# Nanobody substitutions against an Andreesenia angusta DUF2922 protein

The target is a DUF2922 family protein from Andreesenia angusta.

Target sequence: MELLRTDLQLEVVLANGEEDKFLIRDVNPEMSDLYVTEMAGIIAETFEIKGQNITRVKDVSIIKTNRVQHELPA

Starting nanobody, numbered sequentially: EVQLQASGGGLVQPGGSLRLSCAASGISVSELVVSWYRQAPGKQREVVATIIDASATIYQDSVEGRFTISRDMAKNTVYLQMNSLKPEDTAVYFCNAIRRSNRRPDYWGQGTQVTVSS

The two are predicted to dock like this:
């Protein structure tokens, strides 16, 4: 199994009450839970979506993309 | 002291490309969260791309697939590669940075004009 990429998906609530989700792409695959929490906090304080501030991080998901080679029968 | 110097703007035809540079001094870019913002006339400034840590990136939907934020440790510089440019990308572009360990105060570079026009 070859790990190709790790992304974080944040599900957020915006200032207008709408929900949205987006990816933080290509994060360190060996990051700690504390690091994930800190990244989510930084983005919630700094990033805006469609002119709206983020008021709450509802969920954080880790998405790992792997390649698994299948060996053909001899 | 942390300083940011943004450059690379210009006039380009639709479908063209530009690369913006944000050179940092006084701190390694590895310790910063660097964002590119843009502001079109009469509109609010909006964040378009952010690089957190070595390679972690986030993009606004309107630029995803067309813009790439990256960094060069040797030059202590963050780049915004803008491809497939559209007239709606016309704006003054600003780089912004915060220290990852202490998220305030933030630092702003001066703006660089990007104009996409036929």
């Amino acid at each position: 199994m070859e790990l190709l990429r790790t992304d974080l998906q944040l599900e957020v609530v915006l200032a207008n009450g709408e929900e949205d989700k987006f990816l933080i792409r290509d994060v360190n695959p060996e990051m700690s839970d504390l690091y994930v929490t800190e990244m989510a906090g930084i983005i919630a304080e700094t990033f805006e979506i469609k002119g709206q501030n983020i008021t709450r991080v509802k969920d954080v998901s880790i998405i790992k993309t792997n390649r698994v080679q299948h060996e053909l029968p001899a | 002291e942390v300083q940011l110097q943004a450059s690379g703007g210009g006039l380009v035809q639709p479908g063209g490309s530009l690369r913006l540079s944000c050179a940092a001094s006084g701190i390694s870019v590895s310790e910063l969260v660097v964002s590119w913002y843009r502001q079109a006339p009469g509109k609010q400034r909006e964040v378009v791309a952010t690089i957190i840590d070595a390679s972690a990136t986030i993009y606004q939907d309107s630029v995803e697939g067309r813009f790439t934020i990256s960094r060069d440790m040797a030059k202590n510089t963050v780049y915004l590669q803008m491809n497939s440019l559209k007239p709606e990308d016309t704006a003054v572009y600003f780089c912004n940075a915060i220290r990852r360990s202490n998220r305030r105060p933030d630092y702003w570079g001066q703006g660089t004009q990007v104009t996409v026009s036929s």

All structures and effects described here come from comparing computed predictions, not from measurements.

## Round 1: A56S/R103Y

A56S/R103Y is expected to be a weaker binder than the starting baseline. Binder Ala56, in CDR2, grazes target residues 24–27 and Met39, while binder Arg103, in CDR3, rests on target Ile42 and forms a salt bridge with Glu45. Tyrosine cannot supply that charge, but the variant has no reliable pose to show which substitution matters.

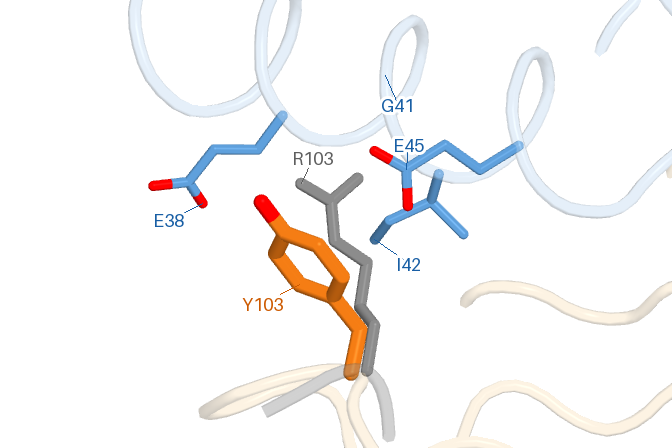
R103Y, overlaid on the earlier pose, is shown near target Ile42 and Glu45, with the old side chain gray, the new one orange and target residues blue. The close-ups each come from a single predicted structure, whose polar contacts are dashed; the description keeps to bonds found in a majority of the models.

## Round 2: V33Y/R103T

With V33Y/R103T, weaker binding is expected. Binder Val33, in CDR1, lies against Ile42 on a target helix. Tyrosine may crowd that spot and threonine removes the charge facing target Glu45, though the placement is too uncertain to confirm either explanation.

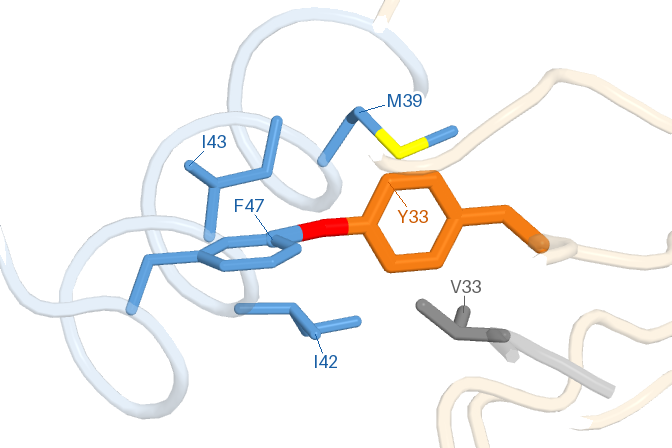
V33Y is shown with target Met39, Ile42, Ile43 and Phe47.

## Round 3: D53G/A56P

D53G/A56P is expected to bind more weakly. Glycine removes the side chain through which binder Asp53 hydrogen-bonds to target Tyr35, and proline constrains the CDR2 backbone. Either could explain why no dependable pose emerges.

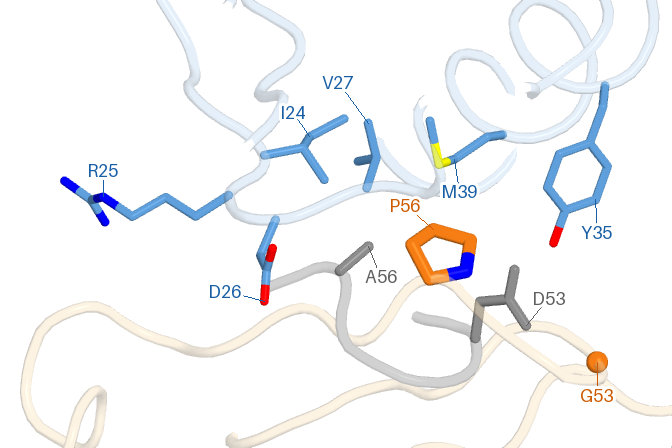
D53G/A56P is shown with target Ile24, Val27, Tyr35 and Met39.

## Round 4: Y59D/R103T

Y59D/R103T is expected to bind about as well as the baseline and is not kept. Binder Tyr59 only brushes target Arg25 and Phe47, whereas Asp59 forms a salt bridge with Arg25. Binder Thr103 hydrogen-bonds to target Glu45, replacing arginine's salt bridge and packing. Binder Asp61 also approaches the like-charged target Asp20, so gains and losses may cancel.

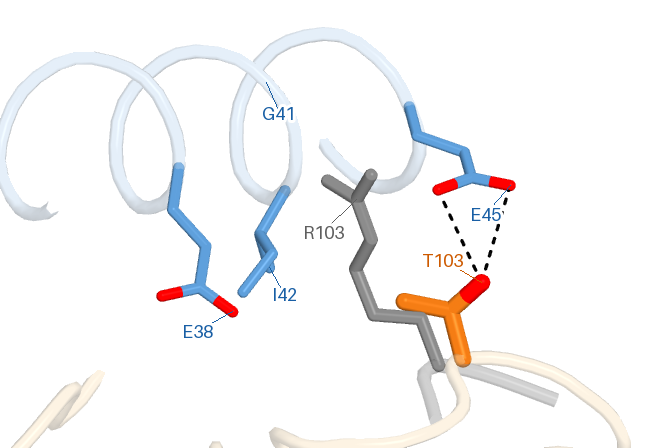
R103T is shown with target Glu38, Gly41, Ile42 and Glu45.

## Round 5: A56S/R100E

A56S/R100E is expected to give a weaker binder. Binder Arg100, in CDR3, leans on target Tyr35. Glutamate reverses its charge near an acidic helix, and serine adds polarity near target Ile24 and Met39. Without a settled pose, both remain possible causes.

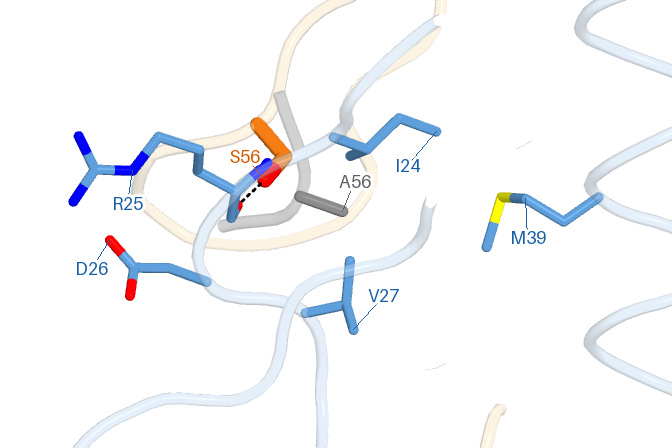
A56S is shown with target Ile24, Val27 and Met39.

## Round 6: A56S/R103T

Weaker binding is expected for A56S/R103T, which cannot be placed reliably. Binder Thr103 is tolerated alongside Asp59 in round 4, so suspicion falls on a serine hydroxyl near hydrophobic target residues, although A56S is never tested alone.

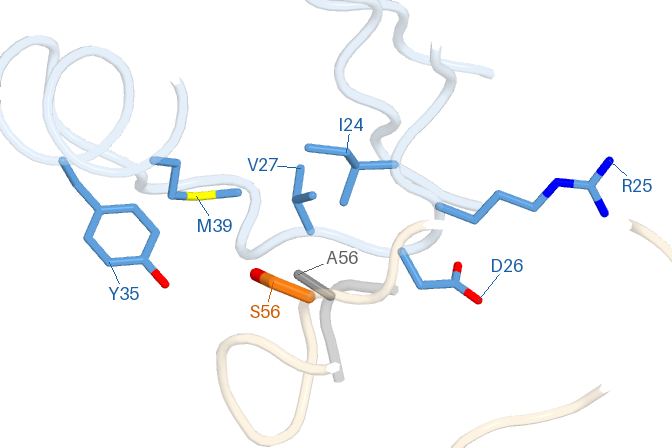
A56S is shown with target Ile24, Val27, Tyr35 and Met39.

## Round 7: T57W

T57W is expected to be a weaker binder. Binder Thr57 makes a backbone-to-backbone hydrogen bond with Arg25 on a target strand. The large indole might disturb this pairing, but the variant's pose is too uncertain to tell.

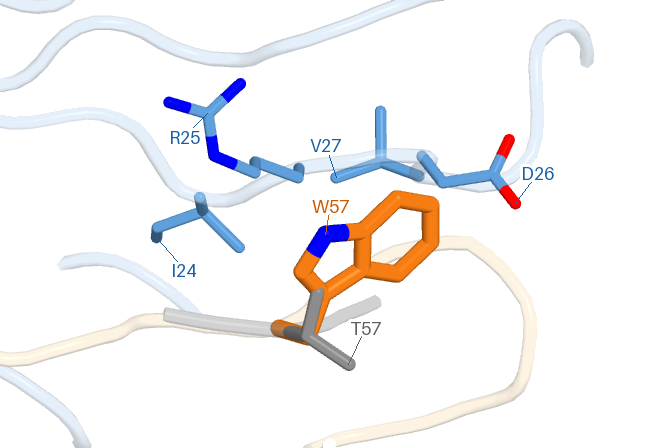
T57W, overlaid on the earlier pose, is shown with target Ile24, Arg25, Asp26 and Val27.

## Round 8: A56R

A56R is expected to weaken binding, and it yields no trustworthy pose. A long, charged side chain probably suits the space beside target Ile24, Val27 and Met39 poorly. The starting design remains the baseline.

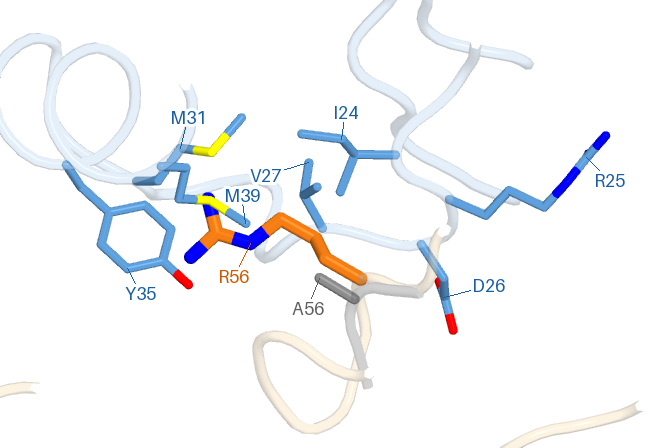
A56R, overlaid on the earlier pose, is shown with target Ile24, Val27, Met31 and Met39.

## Round 9: I52L/A56I

I52L/A56I is expected to be a stronger binder and becomes the baseline. In CDR2, Leu52 keeps isoleucine's contacts with target Met39 and Ile43 and adds Ile42. Binder Ile56 settles against target Ile24, Met31 and Met39, a hydrophobic patch that alanine hardly reaches. Binder Ser55 now lies against target Val27 and Asn28 and hydrogen-bonds to the Asn28 backbone. Fuller packing plausibly explains the gain, which belongs to the pair.

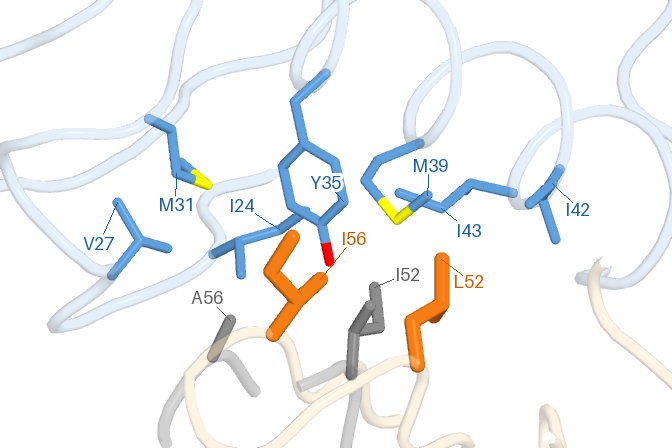
I52L/A56I is shown with target Ile24, Met31, Met39, Ile42 and Ile43.

## Round 10: D53A/I56Y

D53A/I56Y is expected to be a much weaker binder. Alanine cannot hydrogen-bond to target Tyr35, and tyrosine brings a bulky, polar-tipped ring to the patch that binder Ile56 fills. No convincing pose results, and the two effects cannot be separated.

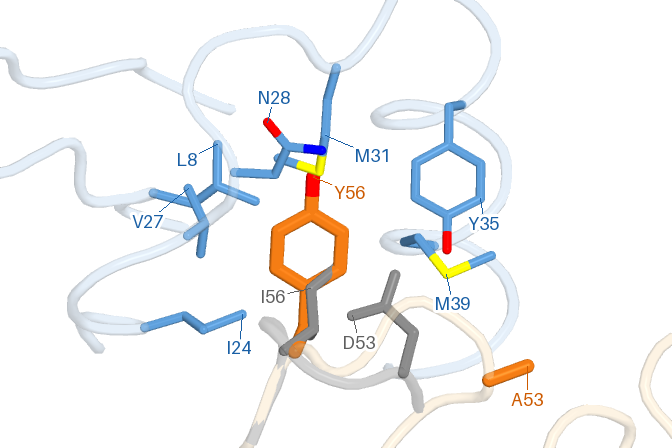
D53A/I56Y, overlaid on the earlier pose, is shown with target Ile24, Met31, Tyr35 and Met39.

## Round 11: T57F/Y59V

Stronger binding is expected from T57F/Y59V, which becomes the baseline. Binder position 57 now only skims target Ile24, whether threonine or phenylalanine, and position 59 likewise skims target Phe47 before and after. These contacts do not explain the gain.

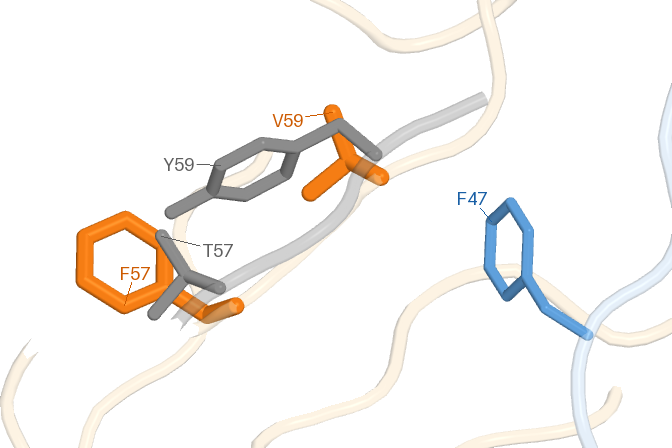
T57F/Y59V is shown with target Phe47.

## Round 12: R100I/R103L

R100I/R103L is expected to bind much more weakly. Binder Arg100, which rests on target Met39 in this baseline, gives way to an isoleucine touching Ile42. Binder Leu103 still lies against target Ile42 and Glu45 but forms no salt bridge, and the one between binder Glu64 and target Arg25 also disappears. Hydrophobic contact apparently does not compensate for the lost charge pairing.

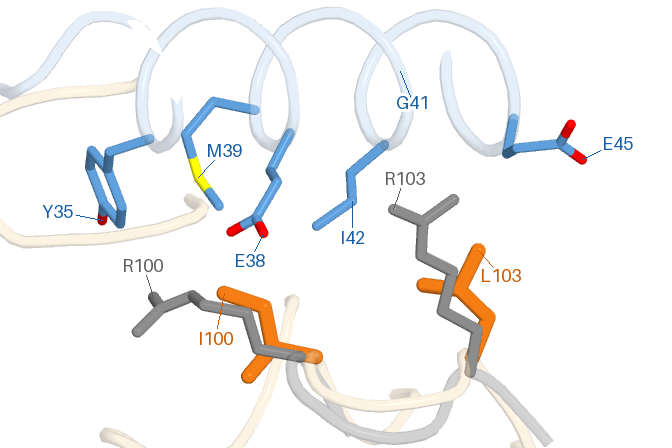
R100I/R103L is shown with target Met39, Ile42 and Glu45.

## Round 13: R103V

R103V alone is expected to make a much weaker binder. The short, uncharged valine keeps no steady contact with the target, giving up both the packing on Ile42 and Glu45 and the salt bridge. Arginine's reach and charge probably both contribute.

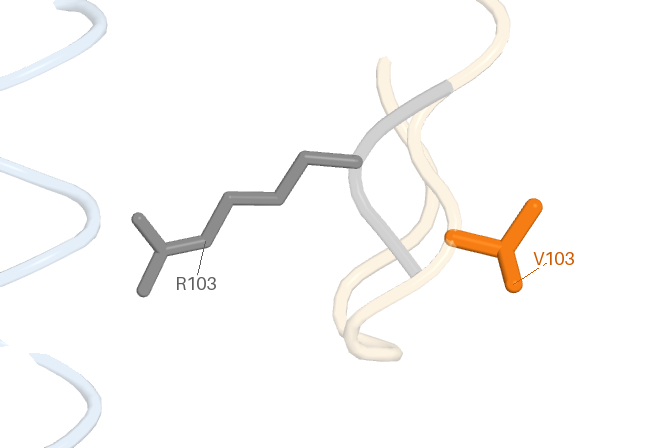
R103V is shown with the old binder overlaid on the new pose and no target residue close enough to draw.

## Round 14: I56L

I56L is expected to leave binding essentially unchanged, so isoleucine stays. Binder Leu56 retains target Ile24 and Met39 but loses Met31, suggesting that the patch accepts either aliphatic shape at this size.

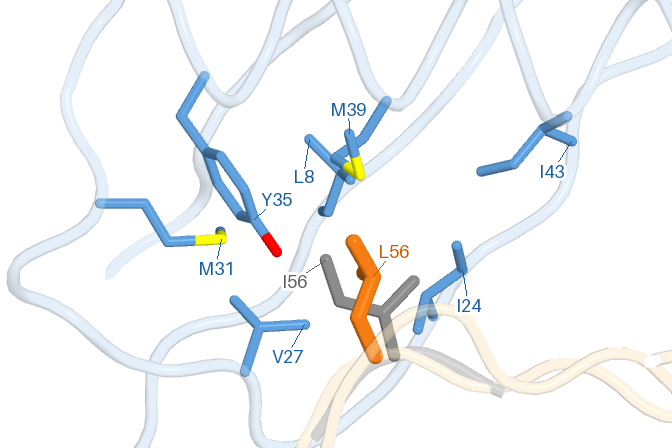
I56L is shown with target Ile24, Met31 and Met39.

## Round 15: I56W

I56W is expected to be a weaker binder. Tryptophan keeps isoleucine's partners and also reaches target Leu8, Val36 and Ile43. However, binder Ser55 loses its hydrogen bond to the target Asn28 backbone, and binder Ile58 leaves target Ile24. The ring seems to gain contact by displacing its CDR2 neighbors.

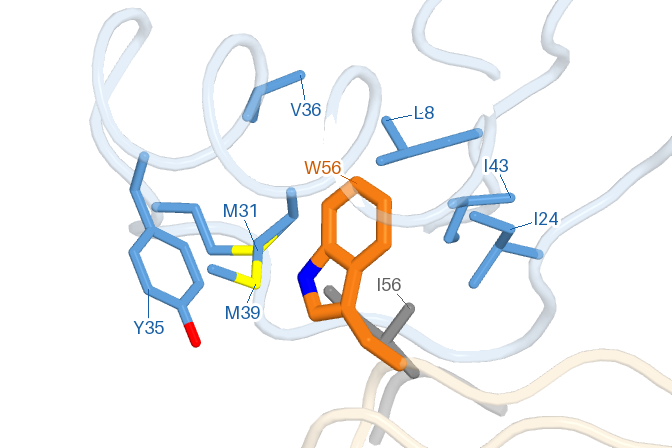
I56W is shown with target Leu8, Ile24, Met31, Val36, Met39 and Ile43.

## Round 16: F57L

F57L is expected to bind more strongly and is carried forward. Both side chains make only glancing contact with target Ile24, and binder Ile58 actually loses its contact with target Phe22. The contacts therefore leave the improvement unexplained.

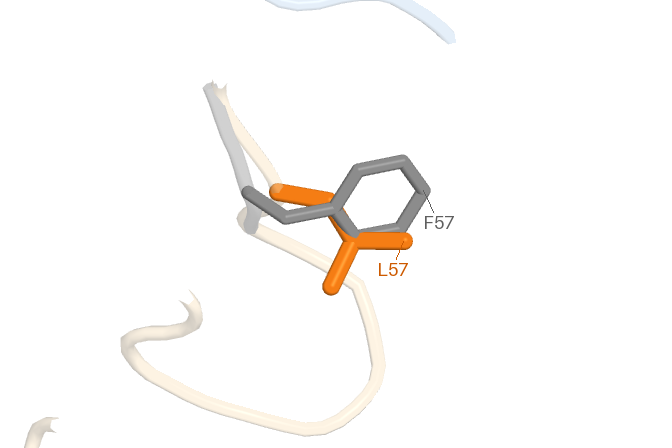
F57L is shown with no target residue close enough to draw.

## Round 17: I58L

I58L is expected to be a stronger binder and becomes the baseline. In CDR2, Leu58 keeps isoleucine's contacts with target Ile24, Ile43 and Phe47 and recovers Phe22. Branching farther from the backbone may fit this hydrophobic site between strand and helix better.

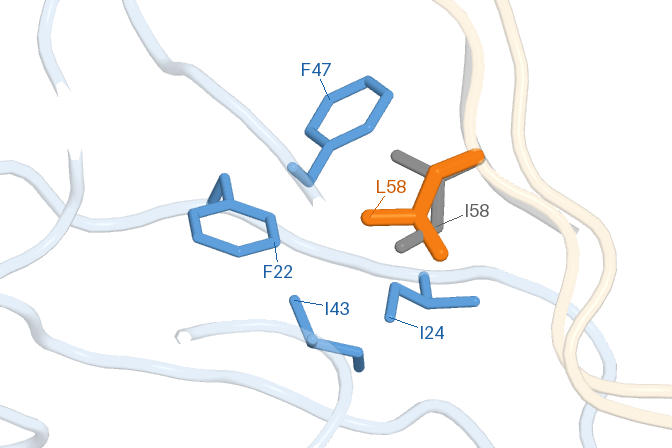
I58L is shown with target Phe22, Ile24, Ile43 and Phe47.

## Round 18: D53W

Much weaker binding is expected for D53W, which has no credible pose. Binder Asp53 accepts a hydrogen bond from target Tyr35, a role tryptophan cannot take over. Its bulk may also interfere, but the lost bond would fit the glycine and alanine variants as well.

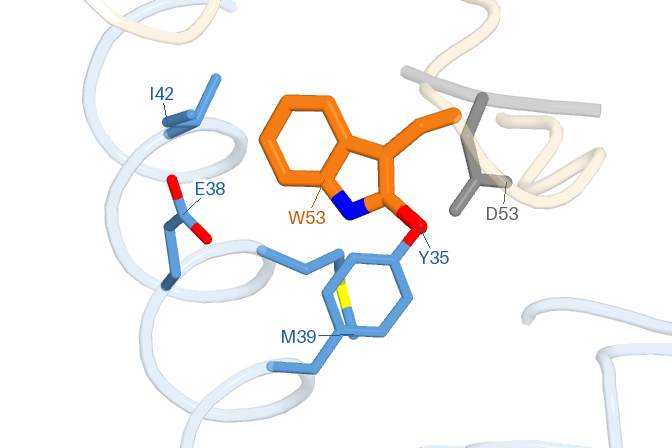
D53W is shown with target Tyr35, Glu38, Met39 and Ile42.

## Round 19: D106R

D106R is expected to bind about the same as the baseline and is not adopted. Binder Asp106, in CDR3, has no lasting target contact, whereas arginine hydrogen-bonds to the backbone of target Glu45. Binder Arg104 gains a salt bridge with Glu45, and binder Arg103 touches target Gly41. These additions bring no clear benefit, perhaps because Arg103 already pairs with that glutamate.

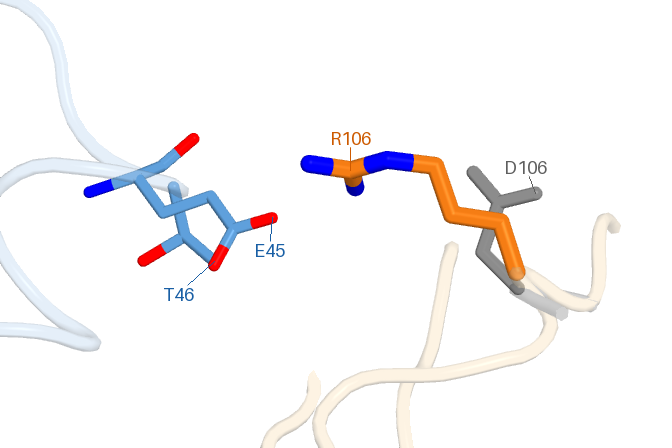
D106R is shown with target Glu45 and Thr46.

## Final design and what the target favors

The best design, from round 17, carries I52L/A56I/T57L/I58L/Y59V. It has a confidently predicted interface and is expected to be a much stronger binder than the starting nanobody.

Final sequence: EVQLQASGGGLVQPGGSLRLSCAASGISVSELVVSWYRQAPGKQREVVATILDASILLVQDSVEGRFTISRDMAKNTVYLQMNSLKPEDTAVYFCNAIRRSNRRPDYWGQGTQVTVSS

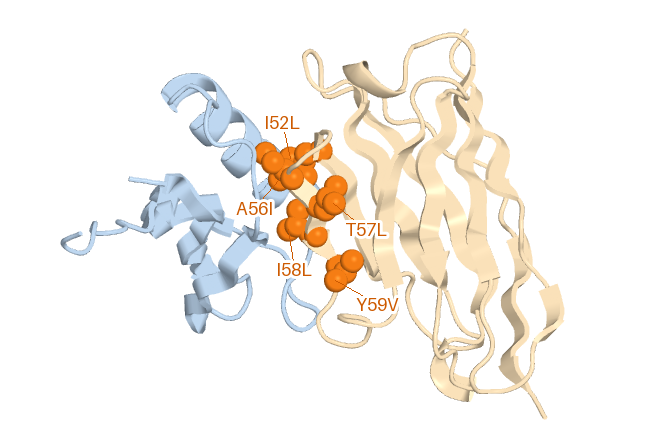
The final complex is shown with the target pale blue, the binder pale orange and side chains that differ from the start as orange spheres.

The predictions favor medium-sized aliphatic side chains in CDR2. Binder Leu52 covers target Met39, Ile42 and Ile43, isoleucine or leucine at 56 meets target Ile24 and Met39, and binder Leu58 fits against target Phe22, Ile24, Ile43 and Phe47. Binder Val33 adds packing on target Ile42, as do Val47, Thr50 and Gln60 on target Phe47. The binder's Leu57 and Val59 are retained, although direct contacts do not account for them.

Around this core, the predictions favor keeping binder Asp53 for target Tyr35 and a long, positive Arg103 for target Glu45. Binder Ser55 and Gln60 hydrogen-bond to the target backbone at Asn28 and Glu48. Binder Arg100 rests on target Met39, though it is never varied alone.

The predictions disfavor arginine at binder position 56, tryptophan at 53, 56 or 57, and valine at 103. Serine, proline and tyrosine at 56 are also suspect, but appear only alongside other substitutions. Extra contacts alone do not ensure stronger predicted binding, particularly when neighboring residues lose theirs.